Designing a minibinder for a P27 family phage terminase small subunit

The target was a P27 family phage terminase small subunit, with this sequence: MEEITKWADLKKSSSYKQKRGKIKNSLLRYLDANNAKKEPFTDMVEQYMTLWDTFNQLGIDIARRGVSVNGTHGLKKNDSVPEQQKTNKQMMSILAYLGMNPENLPPPEGDDDDDTI

The starting design was a 93-residue minibinder: SINPSKIFSEDPAAAALILYFYMFVANLVIDALFDSSKREEAREKVKEKAKKLFRYLKKLFGSFKELKDFLIDNADILFPDPSQSEMFKELLR

Here is the predicted structure of the unmutated complex.
Amino acid sequence: MEEITKWADLKKSSSYKQKRGKIKNSLLRYLDANNAKKEPFTDMVEQYMTLWDTFNQLGIDIARRGVSVNGTHGLKKNDSVPEQQKTNKQMMSILAYLGMNPENLPPPEGDDDDDTI
Amino acid sequence: SINPSKIFSEDPAAAALILYFYMFVANLVIDALFDSSKREEAREKVKEKAKKLFRYLKKLFGSFKELKDFLIDNADILFPDPSQSEMFKELLR
């Protein structure tokens, strides 16, 4: 069982393709359930999936090269780390715009009392 | 009764909350992996958000443990990088 350490290998894998399709279809079903499966919202789902690919591409680079890399002037931070975080923030902005931020939902009933774990 | 593996195909509201949870905690995982001084804060925030998620999903998961197991089992959706997925699992315990 080998780890995938190259984006080209991850991108073509059946596992990645299945997960990507599951996420995209979930977002489209969410839009459909809210009577919003139309432009510009469907374009926002496509933008999210492009960022999802970028997020994973950056994650693979970090797995391959680590958090510190050799630069011209010695060790420096792998630039993929802050770029992955920026990509994630852009993805979260899309999800929040589509109404998926739970901070915009009413509190669930019993949120002070009945949290038995 | 409910099949958690069908959430993404059959329950778009639940799937949306789960996806948002994963994306929210992704930066906490990245921070905790690469700056150990942020690990305890990240654990607290991940735990807080997971418990809030459970309150919304109580009808789908019989216990908080069942939700945590589901999130751990599906961590590879977000983190194909094993170090990031293992950090996520560590923070969620």
């Amino acid at each position: 069982m080998e780890e995938i350490t190259k984006w080209a290998d991850l991108k073509k894998s059946s596992s990645y393709k299945q997960k990507r399709g599951k996420i995209k279809n979930s977002l489209l079903r969410y839009l459909d359930a809210n009577n919003a499966k139309k432009e510009p919202f469907t374009d926002m789902v496509e933008q999210y999936m492009t960022l999802w690919d970028t997020f994973n591409q950056l994650g693979i680079d970090i797995a391959r090269r680590g958090v510190s890399v050799n630069g011209t002037h010695g060790l420096k931070k792998n630039d993929s780390v802050p770029e992955q975080q920026k990509t994630n923030k852009q993805m979260m902005s899309i999800l929040a715009y589509l109404g998926m931020n739970p901070e915009n939902l009413p509190p669930p009933e019993g949120d002070d009392d009945d949290d038995t774990i | 009764s409910i099949n958690p593996s069908k959430i993404f195909s059959e329950d778009p509201a639940a799937a949306a909350l789960i996806l948002y949870f994963y994306m929210f905690v992704a930066n906490l995982v990245i921070d905790a992996l690469f700056d150990s001084s942020k690990r305890e804060e990240a654990r607290e925030k991940v735990k807080e958000k997971a418990k809030k998620l459970f309150r919304y999903l109580k009808k789908l998961f019989g216990s908080f443990k069942e939700l945590k197991d589901f999130l751990i089992d599906n961590a590879d959706i977000l983190f194909p990088d094993p170090s990031q997925s293992e950090m996520f699992k560590e923070l969620l315990r």

Every structure and binding outcome here was computed, not measured.

The first round checked F8L in silico, and it looked like a wash. The binder's loop residue Phe8 lay against target Lys22 and made a backbone hydrogen bond to target Arg29. Leucine did both, suggesting that the aromatic ring was dispensable. The starting sequence remained the working design.

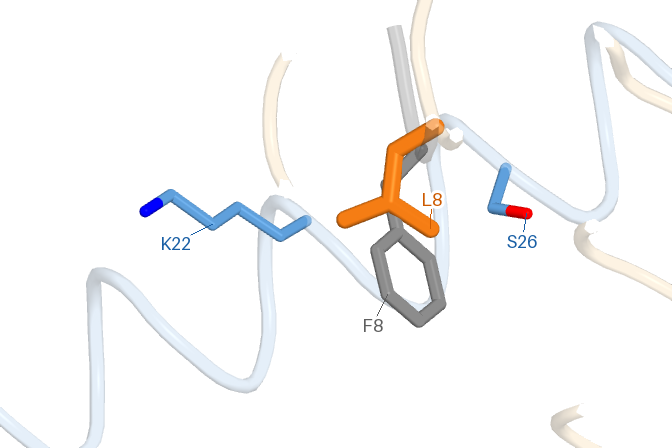
F8L near target Lys22 and Ser26, with the old side chain gray, the new one orange and target residues blue. Dashes in these pictures mark polar contacts in a single prediction; the text follows the consensus of the predictions, so the two can differ.

A15Q+L19I, in the first helix, made the binder less sticky in the model and was dropped. Binder Ala15 had only grazed target Ser26, while Leu19 had nestled against the target's nonpolar Ile23 and Leu27. The variant could not be placed reliably on the target, so the cause stayed unclear.

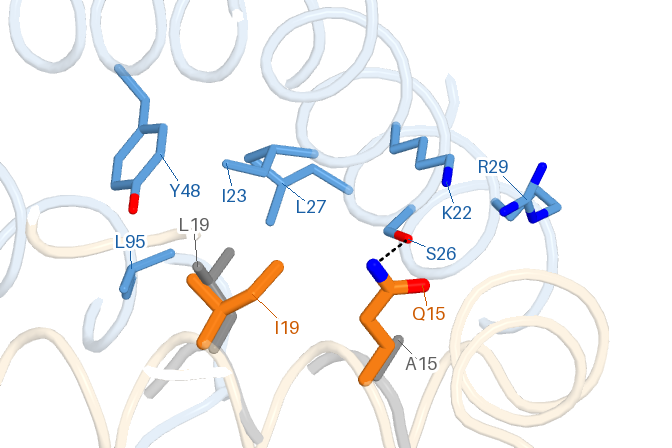
A15Q+L19I near target Ile23, Ser26 and Leu27.

With Y20N+D76W in place, the binder was predicted to underperform the working design. Binder Tyr20 had spanned target Met92, Leu95, Met100, Asn101 and Pro102, and Asp76, in the third helix, had formed a salt bridge with target Lys19. Losing the broad ring plausibly hurt, but the new complex was too uncertain to interpret.

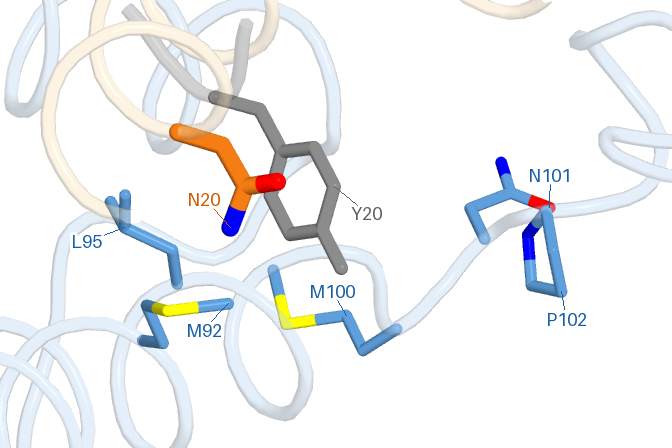
Y20N among target Met92, Leu95, Met100, Asn101 and Pro102.

With F24S+I77L, predicted binding rose, and both changes entered the working design. Binder Ser24, in the first helix, touched target Met92 as phenylalanine had. Position 77, in the third helix, shifted from target Ile23 and Trp52 to Lys19, and binder Asn27 gained a hydrogen bond to the backbone of target Gln85. Removing a bulky ring may have let the first helix settle differently.

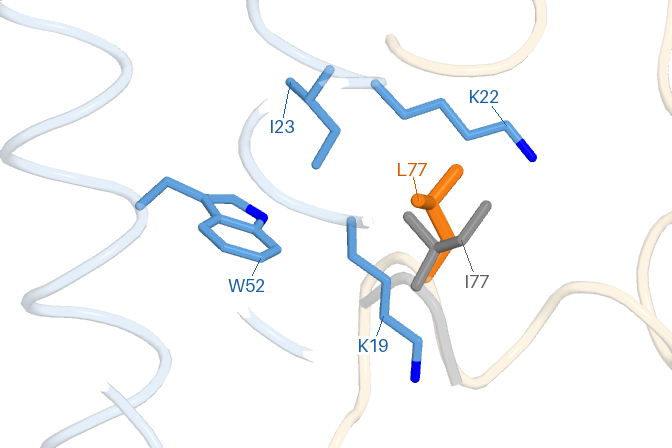
I77L near target Lys19, Lys22, Ile23 and Trp52.

The L77H variant was expected to bind less tightly than the working design. Binder Leu77 had rested on target Lys19, whereas histidine only brushed that residue and target Trp52. A polar ring probably suited the hydrocarbon stretch of the lysine less well, and leucine stayed.

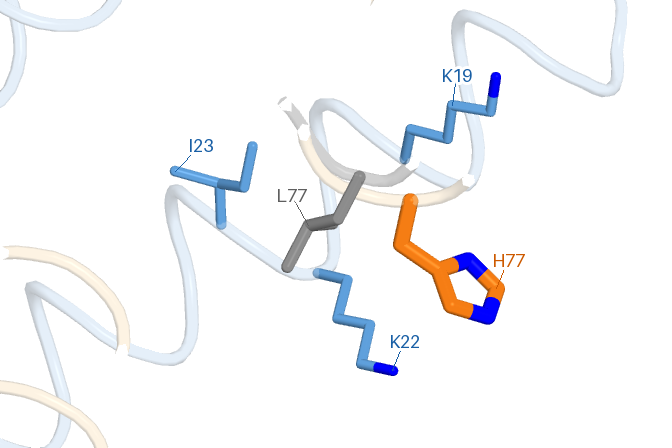
L77H near target Lys19, Lys22 and Ile23.

Checked in silico, D76Y+D81M looked like a downgrade. Binder Tyr76 replaced the salt bridge to target Lys19 with packing and a backbone hydrogen bond, while loop position 81 moved from target Ala63 to Gly59 and Ile60. Either larger side chain could have been responsible, and neither was kept.

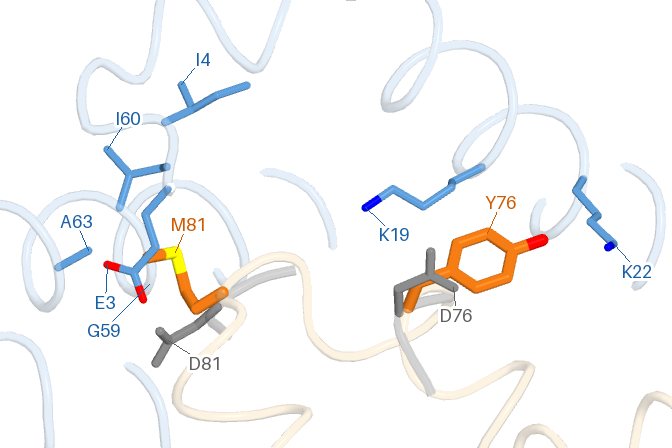
D76Y+D81M near target Lys19, Gly59, Ile60 and Ala63.

E48K+D81V made the binder far stickier in the model and was carried forward. Binder position 48, in the second helix, had no lasting target contact before or after. Val81 traded aspartate's contact with target Ala63 for Asn56, Gly59 and Ile60, and binder Ala26 and Ile30 both gained contact with target Phe55. A compact nonpolar residue probably suited the surface around target Ile60, although the charge reversal at 48 may also have contributed.

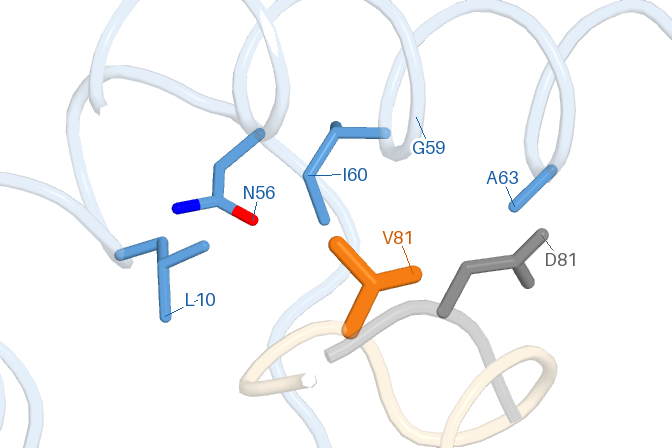
D81V near target Asn56, Gly59, Ile60 and Ala63.

With A16I+D76E in place, the binder was predicted to fall far behind the working design. Binder Glu76 kept the backbone hydrogen bond to target Lys19. In the first helix, Ala16 had sat against target Tyr30 and Met100; isoleucine met Leu27 and Tyr30 instead, and binder Tyr20 lost its hold on target Met100 and Asn101. The extra bulk may have nudged the helix out of position.

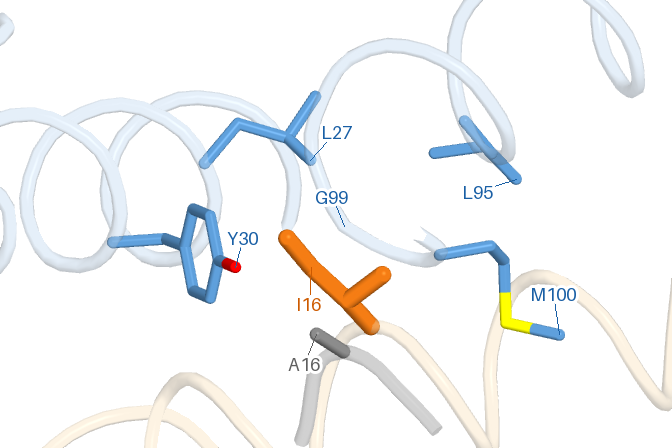
A16I near target Leu27, Tyr30 and Met100.

With A16I+M23E, computed binding fell sharply. Binder Ile16 added target Leu27 to alanine's contacts. Further along the helix, Met23 had lain against target Phe55, Met91 and Leu95. Glutamate hydrogen-bonded to target Tyr48 and Asn88 but left Phe55 and Leu95. Both crowding and a charge in greasy surroundings were plausible costs, and the pair was discarded.

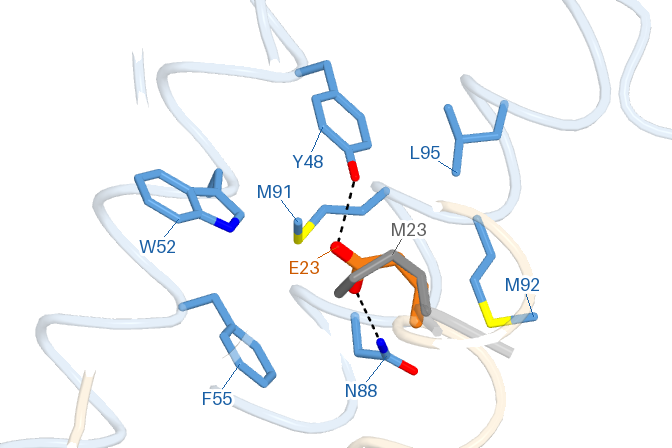
M23E among target Tyr48, Phe55, Asn88, Met91 and Leu95.

The A16V+R55F variant was expected to bind much less tightly than the working design. Binder Val16 still touched target Tyr30 and Met100, but nearby Pro12 and Leu17 lost target Ala33 and Pro102, respectively. In the second helix, Phe55 gave up arginine's salt bridge to target Asp111 and hardly reached the target. Either change could explain the drop.

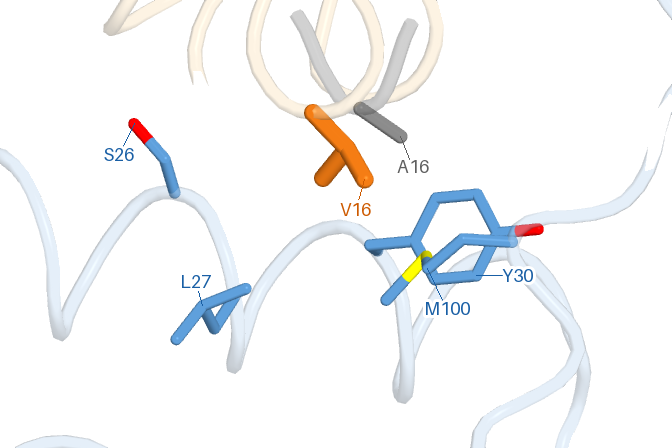
A16V near target Ser26, Leu27, Tyr30 and Met100.

In silico, F8N+A16L looked like a downgrade and was set aside. Binder Asn8 leaned on target Ser26 and Arg29 without the earlier backbone hydrogen bond. Leu16 added target Gly99 to alanine's contacts, while binder Met23 lost target Phe55. Touching more of the target locally did not seem to mean a better overall fit.

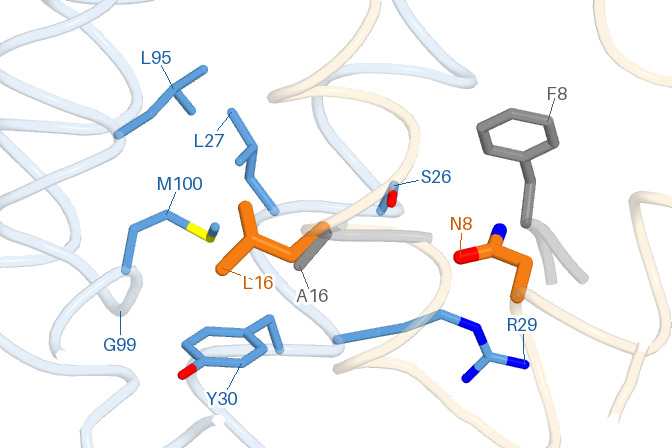
F8N+A16L near target Ser26, Arg29, Tyr30, Gly99 and Met100.

F34T rendered the binder stickier in the model and joined the working design. At the end of the first helix, binder Phe34 had touched target Ile62 and Val67, whereas threonine sat against Val67 and Val81. Its small, branched side chain may have fitted the two target valines more comfortably than the ring did.

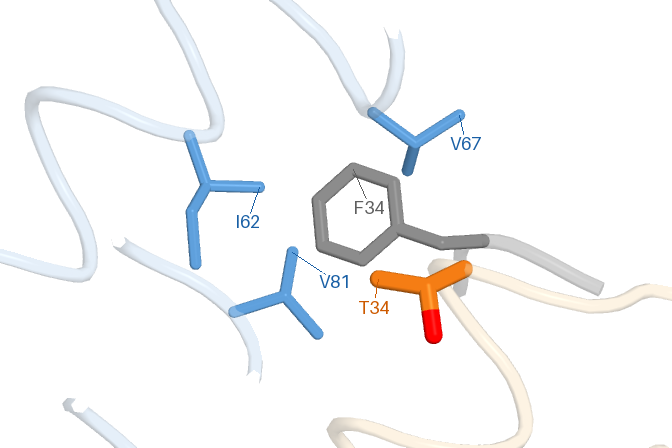
F34T near target Ile62, Val67 and Val81.

With P12A+L19P in place, the binder was predicted to underperform the working design by a wide margin. Binder Pro12 had fitted against target Arg29, Tyr30 and Ala33, a patch that alanine only skimmed. Pro19 lost leucine's contacts with target Leu27 and Met100. Proline lacks a backbone hydrogen bond donor, so it may also have distorted the helix.

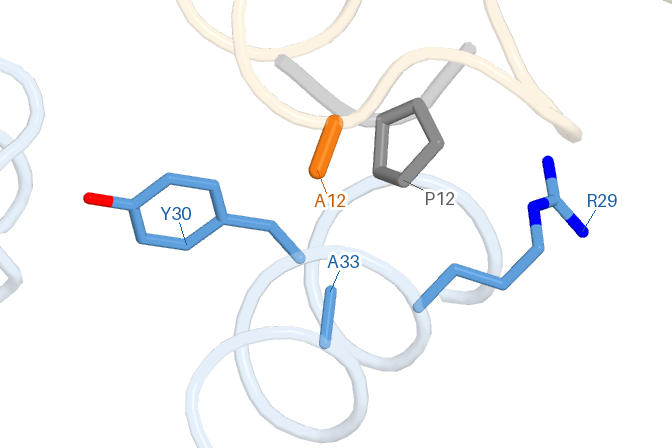
P12A near target Arg29, Tyr30 and Ala33.

With M23A+V81T, predicted binding fell, and neither change was kept. Binder Ala23 retained the backbone hydrogen bond to target Asn88 and touched Met92, but no longer reached Phe55, Met91 or Leu95. Binder Thr81 stayed on target Gly59 and Ile60, exchanging Asn56 for Ala63. Both changes removed nonpolar surface, a likely reason for the loss.

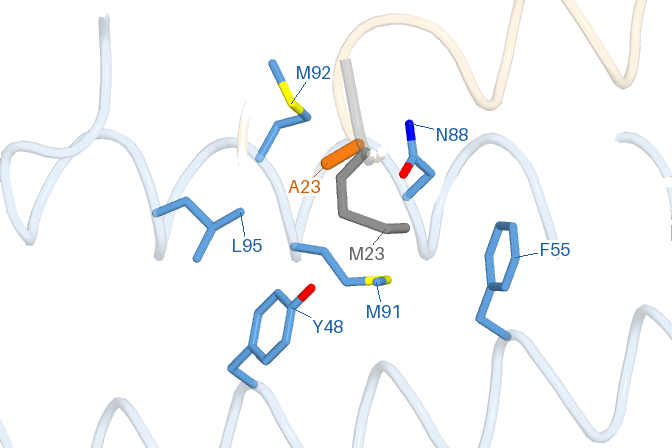
M23A among target Phe55, Asn88, Met91, Met92 and Leu95.

The M23H+P80F variant was expected to bind about as well as the working design, which stayed unchanged. Binder His23 lost target Phe55 but kept Met91 and Leu95 and hydrogen-bonded to Tyr48 and Asn88. In the binder's loop, Phe80 kept proline's contacts with target Tyr16 and Trp52 and added Leu10, Ser15 and Lys19. Losses elsewhere, including binder Asn27's hydrogen bond to target Gln85, may have offset these additions.

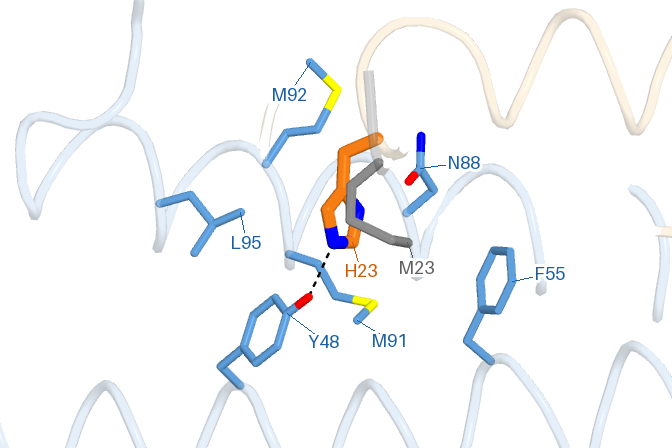
M23H among target Tyr48, Phe55, Asn88, Met91 and Leu95.

Checked in silico, F8V+D76P looked like a wash and was not adopted. Binder Val8 exchanged the backbone hydrogen bond to target Arg29 for packing against Ser26 and Arg29. Pro76 preserved the backbone hydrogen bond to target Lys19, suggesting that the binder did not need an acidic side chain there.

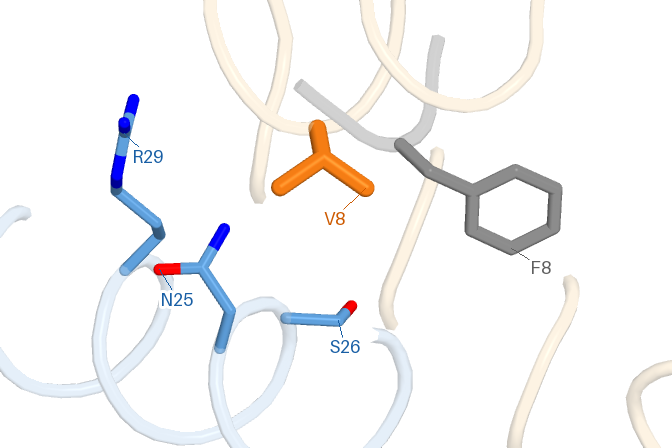
F8V near target Asn25, Ser26 and Arg29.

A16V+T34S left the binder less sticky in the model and was dropped. Binder Val16 kept alanine's partners, but Pro12 again lost target Ala33. Ser34, lacking threonine's methyl group, only grazed target Val67 and Val81. One position may have become too large and the other too small.

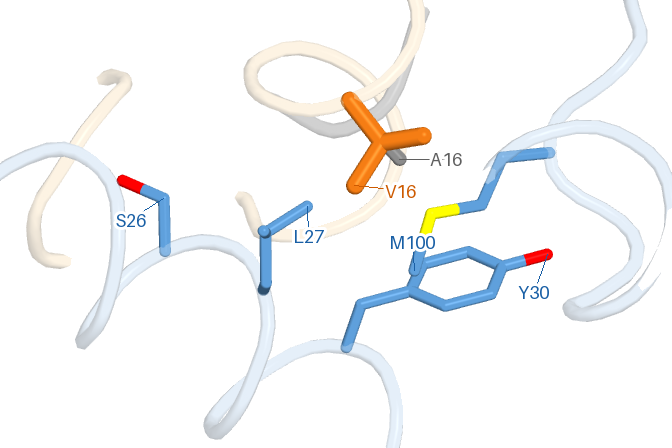
A16V beside target Tyr30 and Met100.

With L77I in place, the binder was predicted to roughly match the working design, so leucine stayed. Binder Ile77 kept target Lys22 and Ile23 but lost Lys19. Since restoring the starting residue mattered so little, the earlier gain from F24S+I77L probably owed more to F24S, although other positions had changed in between.

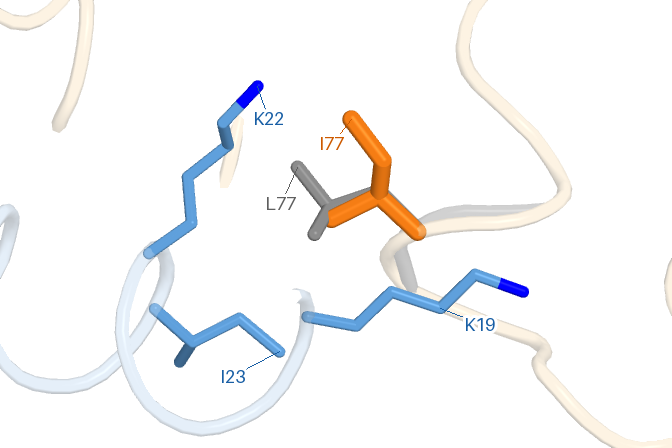
L77I near target Lys19, Lys22 and Ile23.

The best design overall carried F24S+F34T+E48K+I77L+D81V and was predicted to bind far better than the start, with a confidently modelled interface: SINPSKIFSEDPAAAALILYFYMSVANLVIDALTDSSKREEAREKVKKKAKKLFRYLKKLFGSFKELKDFLIDNADLLFPVPSQSEMFKELLR

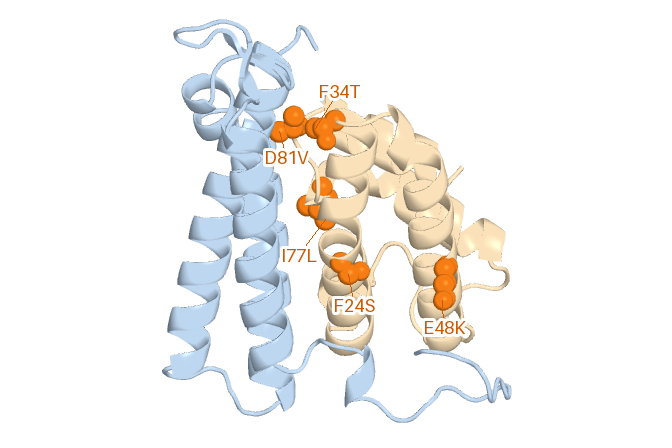
The final complex, with the target pale blue, the binder pale orange and side chains that differ from the start as orange spheres.

The predictions favored a binder whose first helix carried most of the interface. Binder Pro12 and Ala16 sat against target Tyr30, Leu19 against target Leu27, and Tyr20 across the target patch from Met92 to Pro102. Binder Met23 supplied a long nonpolar side chain for target Phe55, Met91 and Leu95, though histidine was tolerated in one pairing. Polar Asn27 and Asp31 hydrogen-bonded to target Gln85.

Around that core, the predictions favored modest side chains on the binder: probably serine at 24, threonine at 34 against the target valines, leucine or isoleucine at 77 near target Ile23, and valine at 81 against target Gly59 and Ile60. Positions 8 and 76 appeared more forgiving. The predictions argued against histidine at 77 and, on the evidence of paired changes only, against anything larger than alanine at 16, proline at 19, loss of the ring at 20, and glutamate or alanine at 23.